# Tuning a minibinder against a DUF4136 protein

## The starting interface

The target is a DUF4136 domain-containing protein from Planctomycetia, and the binder is a 94-residue minibinder. All structures and changes in binding are computed, and none is confirmed by measurement.

Target sequence: MSLRGLFVLAALWLVGCKQEVKVAFDITPPPPIETNFDRLPTVLAGIPKTGVALLYEGLPSDFWEPQLLEQELARTKTVRLHGYPFYEELLAWQGADGEQLTALLSARTSFATYTDGKKGGGFHANYCLEWKSSEGTTHVVISLEGGEVKMYVPKSELHCDLSQEAAQKLRQLLSPYRKNCPVETPSP

Starting design: QRLRFEAWVRYDPDVGLVIISLEHGGTTEVGVYKFRDVLKEYLEYARENGDDDEEFEYDEEFLEELEQNPEYVPKVLLFLARVFAYKVLRALQQ

Predicted complex (target, then binder):
């Protein structure tokens, strides 16, 4: 920042401000995960073309809602998958939603290269999907807020974006699947 | 490893501006914003984390009420502090 920029900002701080917030907080950088999109065929091989995943519901954001997260961790049984907490209680699919979601996530066109700089304070794990096979367990951790996923298969991993179309479809498919996670929405 | 951020966020409702000063590791980052823009971002964040799947448009009267609401303004300022800190963190990781 230039000296002139600093002076202007100092002058603004001296003029008539009516409200002020002072806050200190710590941020833990997310654990590293592969982002090279060339890994997509390898991780998609771990997602079946048909069938349904086990559906885990995510807890409140550790960045935005740390007190609410702490309350939920104390109140209910949870599991940690890839460093993220989820309610132990699995959610039941309605109708064909599970099959539709599997089909969506098995398509290469549902994904795009990871783009840094999204709003919303990082990766909030809203859901985790689990498929089991003789080759092992596949997890797809979904951030609806960021339109992004972290995919884990026995020998590979990938953090990538959802395409705009896939993100919209995924939000629609998962919208009725909130049971345990409390809402911290400002009530206008 | 955890990174420590300390933020000062000041709002002048007479001119509708918000100034944030964020300190980390001896470096200070500064931003200037229109409160109305931050408020809209805050409401979008809250909507995406709520139990709704509908688009919601906020009219002018509603926004003006929130801009003067002493219970909502601090929440919006805290939201800005967190978003600004995350942007700085991402820049540091590049």
């Amino acid at each position: 920042m230039s000296l002139r920029g600093l002076f202007v900002l100092a002058a603004l701080w001296l003029v008539g401000c009516k409200q002020e917030v002072k806050v200190a907080f710590d941020i833990t950088p997310p654990p590293p995960i592969e982002t090279n999109f060339d890994r997509l065929p390898t991780v998609l091989a771990g997602i079946p073309k048909t069938g349904v995943a086990l559906l885990y519901e995510g807890l409140p954001s550790d960045f935005w809602e740390p007190q609410l997260l702490e309350q939920e961790l104390a109140r209910t049984k949870t599991v940690r998958l890839h460093g993220y907490p989820f309610y132990e209680e699995l959610l039941a699919w309605q109708g064909a939603d599970g099959e539709q979601l599997t089909a969506l996530l098995s398509a290469r066109t549902s994904f795009a290269t990871y783009t840094d700089g999204k709003k919303g304070g990082g990766f909030h794990a809203n859901y985790c999907l689990e498929w089991k096979s003789s080759e092992g367990t596949t997890h797809v951790v979904i951030s609806l807020e960021g339109g992004e996923v972290k995919m884990y298969v026995p020998k590979s991993e990938l953090h990538c974006d959802l395409s705009q179309e896939a993100a919209q479809k995924l939000r629609q498919l998962l919208s009725p699947y909130r049971k345990n996670c409390p809402v911290e929405t400002p009530s206008p | 490893q955890r990174l420590r951020f300390e933020a000062w966020v000041r709002y002048d409702p007479d001119v509708g501006l918000v100034i944030i000063s964020l300190e980390h590791g001896g470096t200070t980052e500064v931003g200037v914003y229109k409160f109305r823009d931050v408020l809209k971002e805050y409401l979008e964040y809250a909507r995406e984390n709520g139990d709704d799947d509908e688009e919601f448009e906020y009219d002018e009267e509603f926004l003006e009420e929130l801009e003067q609401n002493p219970e909502y303004v601090p929440k919006v300022l805290l939201f800005l502090a967190r978003v600004f800190a995350y942007k700085v963190l991402r820049a540091l990781q590049q």

Target residues are labelled as such, and all others belong to the binder. Strand 1 pairs backbone to backbone with target Q19 through I27. Helix 3 lies against that target strand and reaches target F63, W64 and D116, while helix 1 meets target W64 and K119.

## The helices and the paired strand

Round 1. Where N49->D/F79->S is made, predicted affinity slips. N49 only grazes the target near E145, while F79 rests on target W64. The variant has no reliable pose, but losing an aromatic contact and placing an acid near a glutamate are both plausible costs.

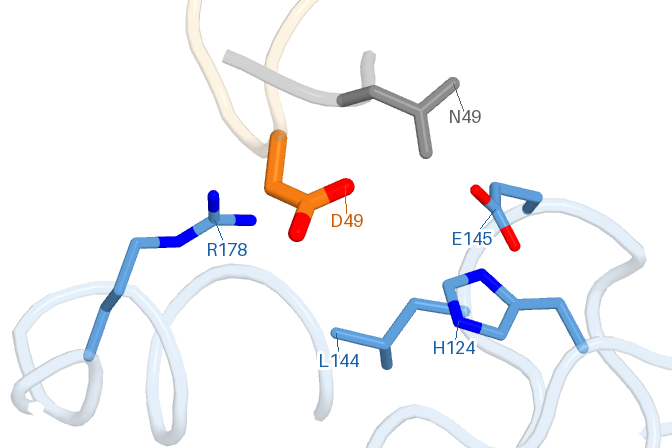
N49->D near target H124, E145 and R178, with the old side chain gray, the new one orange and target residues blue. The close-ups each come from a single predicted structure, whose polar contacts are dashed; the text counts only contacts that most of the models share.

Round 2. Predicted affinity after V9->A/E41->D/E65->A/L89->V stands above that of the starting design, and this variant becomes the current lead. A9 keeps the backbone bond to target V21, D41 keeps the salt bridge to target K119, and position 65 stays off the interface. V89 touches target P29 as well as I27. F79 and V83 now meet target F63, and Y86 hydrogen-bonds to target D62. Helix 3 may sit more snugly, though no single mutation can be credited.

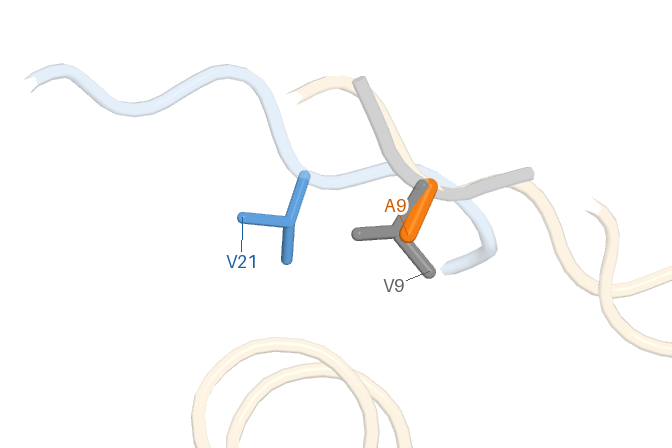
V9->A beside target V21.

Round 3. Compared with the current lead, the binder carrying L3->F/P13->Y shows essentially no change in predicted affinity. F3 repeats the leucine's contacts with target I27 and P29. Y13 adds a hydrogen bond to target Q19 and touches target C17, but R2 loses its salt bridge to target D26, perhaps cancelling the benefit. The lead stays.

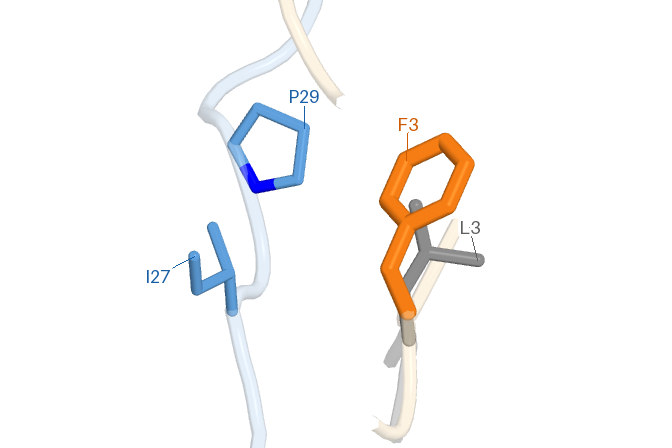
L3->F beside target I27 and P29.

## Helix 1 and the rim

Round 4. When you put N49->Y/Y72->E into the binder, predicted affinity rises, and both are carried forward. Position 72 has no steady contact on either side of the change. N49 touches only target E145, whereas Y49 lies against target S61, W64, E65, H124, E145 and P186, hydrogen-bonding to the S61 backbone and to E65. A large ring with a polar tip suits this mixed aromatic and polar patch, making Y49 the likelier contributor.

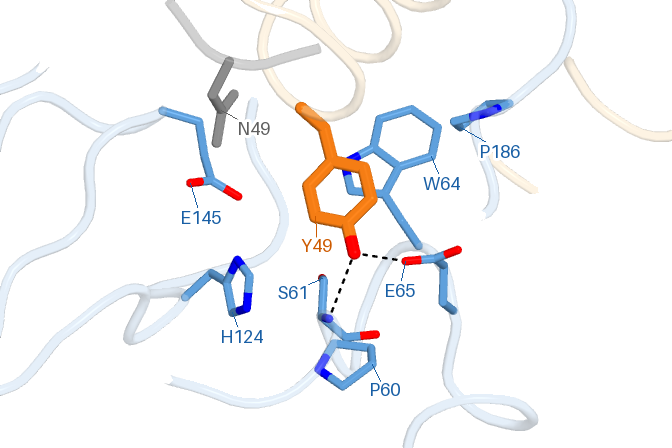
N49->Y among target S61, W64, E65, H124 and E145.

Round 5. With V15->F/Q93->Y, modelled affinity slips, so the lead stands. Position 15 remains off the interface. Y93 leans on target P29 but gives up the glutamine's hydrogen bond to the target P30 backbone, and Y49 loses target P186. The new packing may not repay those losses.

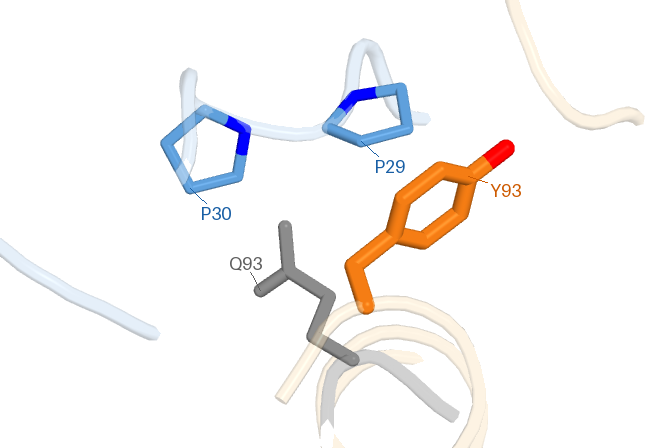
Q93->Y beside target P29 and P30.

## Strand 1 and the surrounding helices

Round 6. Predicted affinity after F5->Y/Y11->I/Y58->F/R90->E stands far below that of the current lead. No dependable pose emerges. In the lead, F5 nestles against target F25 and I27, Y11 pairs with target Q19, Y58 makes no steady contact, and R90 forms a salt bridge with target D116. A hydroxyl in a nonpolar site and an acid facing an aspartate are both suspects.

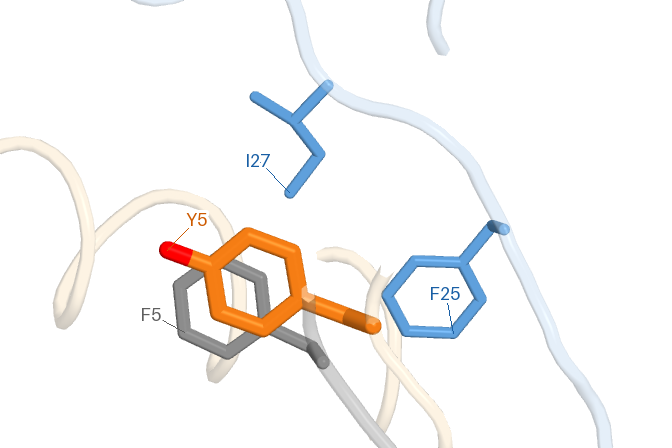
F5->Y beside target F25 and I27.

Round 7. Against the current lead, the binder carrying F5->L/Y11->W/L17->F/Y42->W shows a large predicted loss of affinity. Its placement is uncertain. Leucine removes the ring facing target F25, and tryptophan adds bulk where Y42 meets target W64. The larger residues at 11 and 17 could also disturb the fold, so the cause is unresolved.

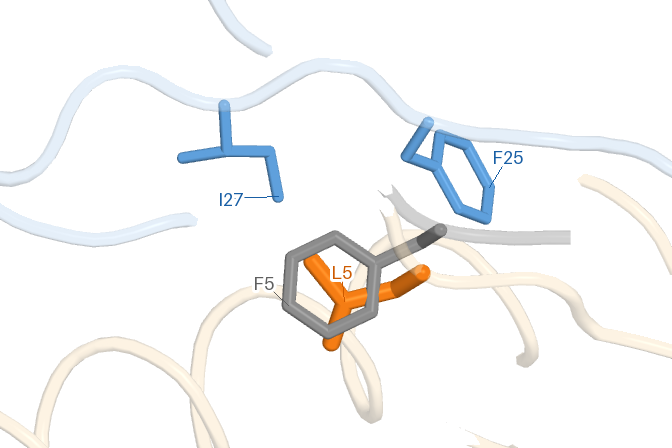
F5->L beside target F25 and I27.

Round 8. Introduce I19->L/Y49->V, and computed affinity falls. Position 19 has no steady contact in either form. V49 merely brushes target E145, without the tyrosine's broad packing or hydrogen bonds, and F79 and V83 lose target F63. Despite a new salt bridge from E44 to target K119, the result supports the inference that Y49 matters, and the lead keeps it.

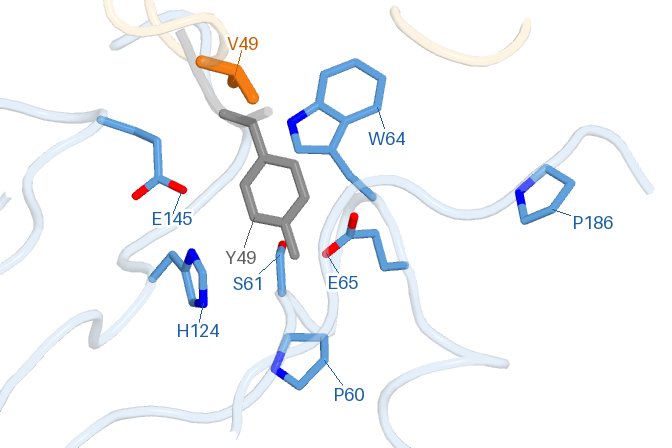
Y49->V near target S61, W64, E65 and E145.

Round 9. Where R2->V/F5->V/Y42->W/V89->W is made, predicted affinity drops sharply, and no trustworthy pose remains. Valine cannot reproduce R2's salt bridge to target D26, and it offers less surface than F5. Tryptophans may crowd target W64 at position 42 and target I27 and P29 at position 89.

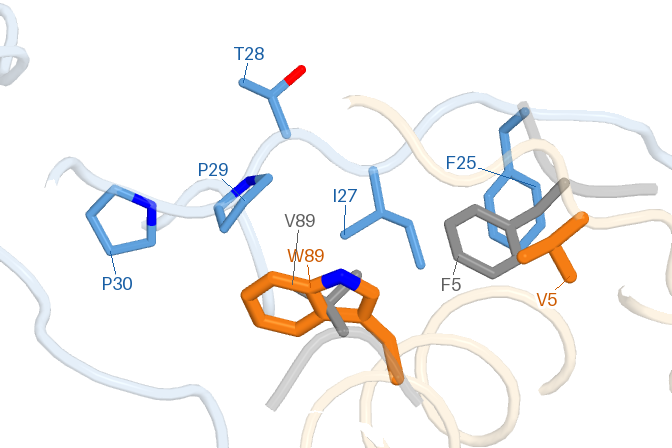
F5->V/V89->W near target F25, I27 and P29.

Round 10. Modelled affinity after E6->W/Y11->S/D14->S/R90->K stands below that of the current lead. W6 turns a glancing contact with target A24 into packing, S11 keeps the backbone bond to target Q19, position 14 stays clear, and K90 retains the bridge to target D116. These contacts do not explain the loss. Farther away, Y49 loses its packing on target S61 and its bond to target E65, and A46 leaves target W64.

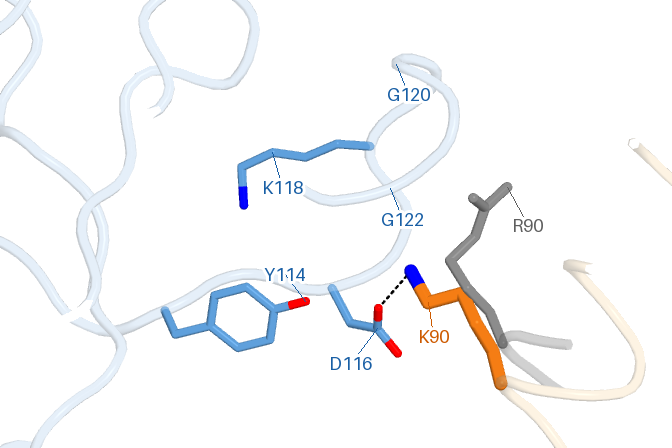
R90->K near target Y114, D116 and K118.

Round 11. Relative to the current lead, the binder carrying R4->I/F5->W shows a steep loss of predicted affinity and cannot be placed with confidence. Isoleucine removes the charge that pairs with target D26, and tryptophan may be too big for the space beside target F25 and I27.

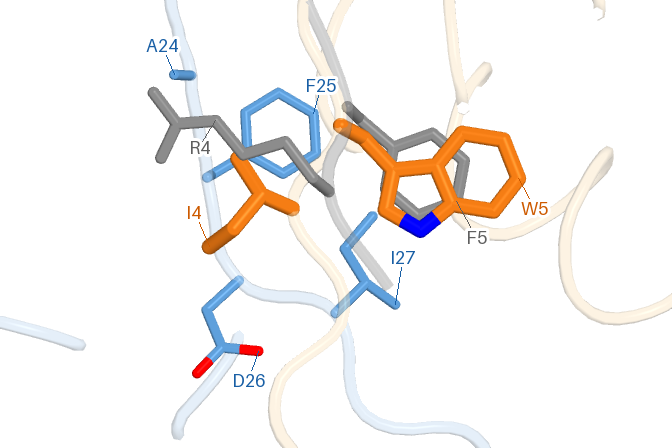
R4->I/F5->W beside target F25, D26 and I27.

## The helical face and adjoining loops

Round 12. When you put R82->E/V83->P into the binder, predicted affinity falls a long way, leaving no credible pose. In the lead, both residues touch target F63, and R82 also lies on target F25 and hydrogen-bonds to the F63 backbone. Glutamate cannot donate that bond, and proline is likely to distort helix 3.

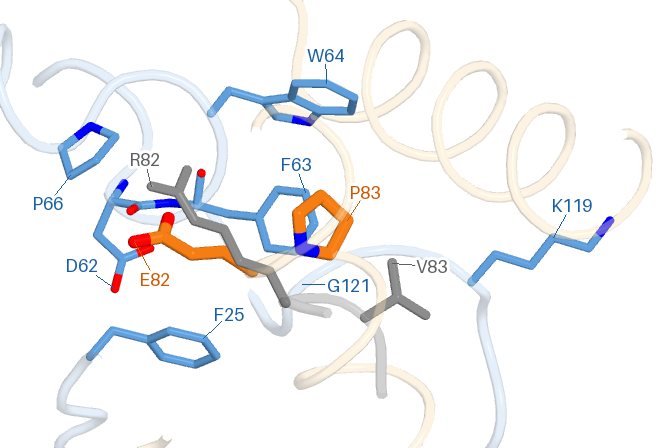
R82->E/V83->P near target F25, D62, F63 and W64.

Round 13. Where A46->V/Q94->H is made, predicted affinity is about preserved, and neither is adopted. V46 keeps target W64 but loses target P186. Unlike the unengaged Q94, H94 touches target I33, T35 and Y114 and hydrogen-bonds to target H159. However, Q93 loses its bond to target P30, and R90, while gaining a bond to target Y114, approaches the like charge of target K118. These effects may offset one another.

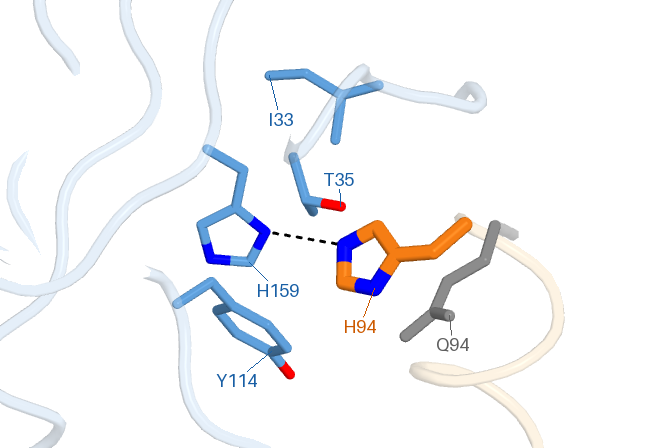
Q94->H among target I33, T35, Y114 and H159.

Round 14. Computed affinity after Y45->N/A46->M stands below that of the current lead. N45 still touches target W64 and K119 and bonds to the target G120 backbone, but loses the tyrosine's bond to the K119 backbone and its packing on G120. M46 keeps only target W64. Y49 loses its packing on target S61 and W64 and its bond to target E65, suggesting that its fit depends on its neighbours.

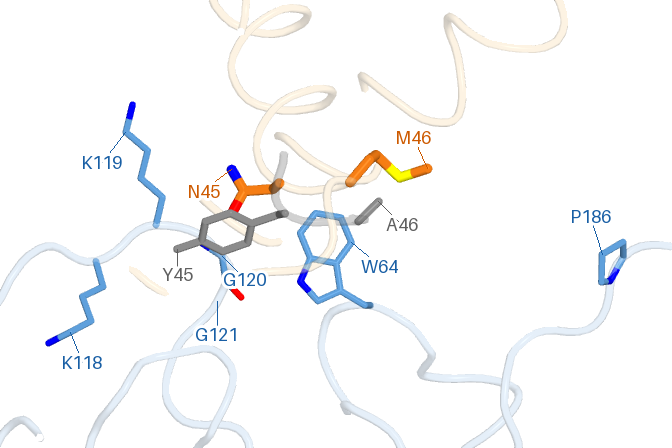
Y45->N/A46->M near target W64, K119 and G120.

Round 15. Compared with the current lead, the binder carrying F5->M/Y42->F/Y49->K/R82->K shows a large loss of predicted affinity. M5 keeps its backbone pairing but no longer packs against target F25 and I27. F42 loses target W64, and K49 touches only that residue. K82 preserves the arginine's contacts, so the other three mutations are the likelier causes.

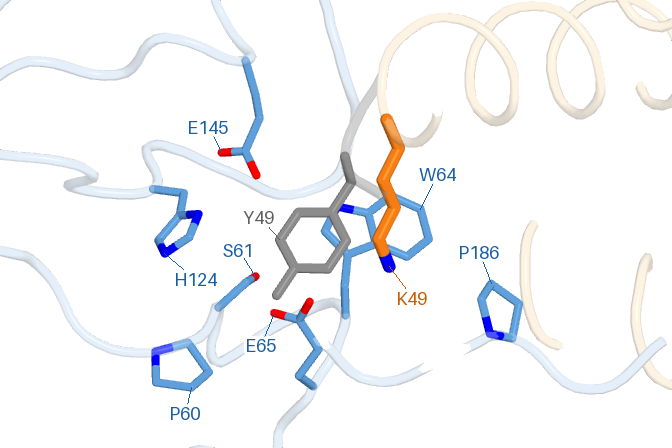
Y49->K near target S61, W64, E65 and H124.

Round 16. Introduce D14->A/D53->Y, and predicted affinity rises, making this variant the current lead. Neither aspartate has a steady contact, nor does A14. Y53, however, reaches target L144, E145 and R171. Its ring probably helps by covering the leucine and the carbon stems of the charged side chains, although it is not tested alone.

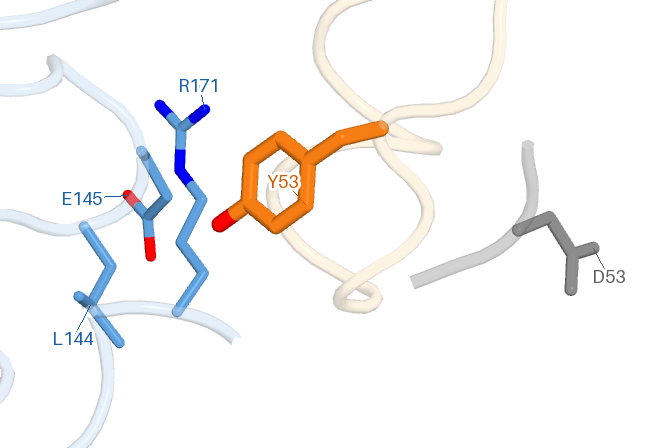
D53->Y against target L144, E145 and R171.

Round 17. With Y45->F/A46->L, predicted affinity drops steeply, and the lead is kept. F45 still meets target W64 and G120 but, lacking the hydroxyl, loses its hydrogen bond to target K119, along with the packing there. L46 loses the alanine's contact with target W64. Y49 also loses its bond to target S61, and Y53 leaves target E145, so the disturbance seems to spread along this face.

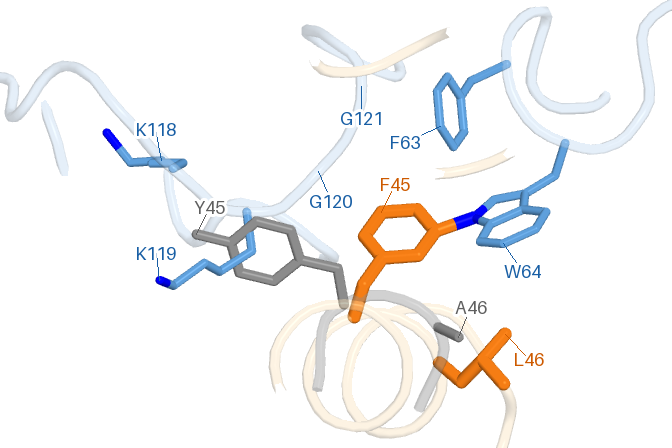
Y45->F/A46->L near target W64, K119 and G120.

## The interface as a whole

The best design comes from round 16 and carries V9->A/D14->A/E41->D/N49->Y/D53->Y/E65->A/Y72->E/L89->V. It is predicted to bind far better than the start, with a confidently modelled interface.

Final design: QRLRFEAWARYDPAVGLVIISLEHGGTTEVGVYKFRDVLKDYLEYAREYGDDYEEFEYDEEFLEALEQNPEEVPKVLLFLARVFAYKVVRALQQ

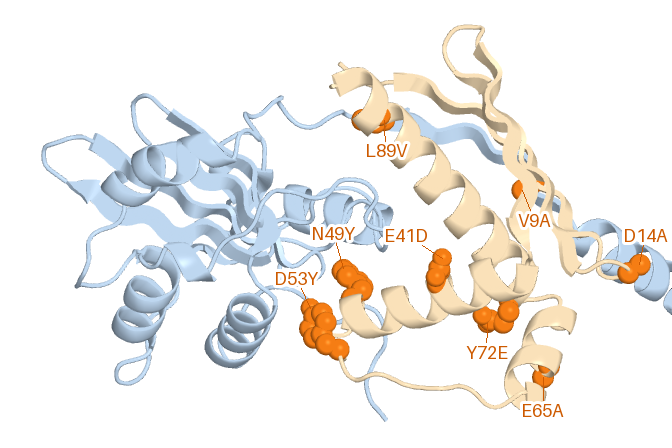
The final complex, with the target pale blue, the binder pale orange and side chains that differ from the start as orange spheres.

The predictions favor a strand paired along target Q19 through I27, with phenylalanine at position 5 against target F25 and I27. Every replacement of F5 fares far worse, though always alongside other mutations. They also favor keeping complementary charges: R2 and R4 at target D26, D41 at target K119, and a basic residue at 90 facing target D116.

Around target F63 and W64, the favored helical face combines nonpolar packing from F79 and V83 with hydrogen bonds from R82 and Y86. Tyrosines at 42, 45 and 49 surround target W64, with those at 45 and 49 also bonding to the target backbone, and Y53 extends the interface to target L144 and R171. Position 46 appears best kept small, as alanine or valine.

The predictions argue against acids at 49, 82 or 90, proline within helix 3, tryptophan at 42 or 89, and replacing the helix 1 tyrosines, although each of these is judged only in combination with other mutations.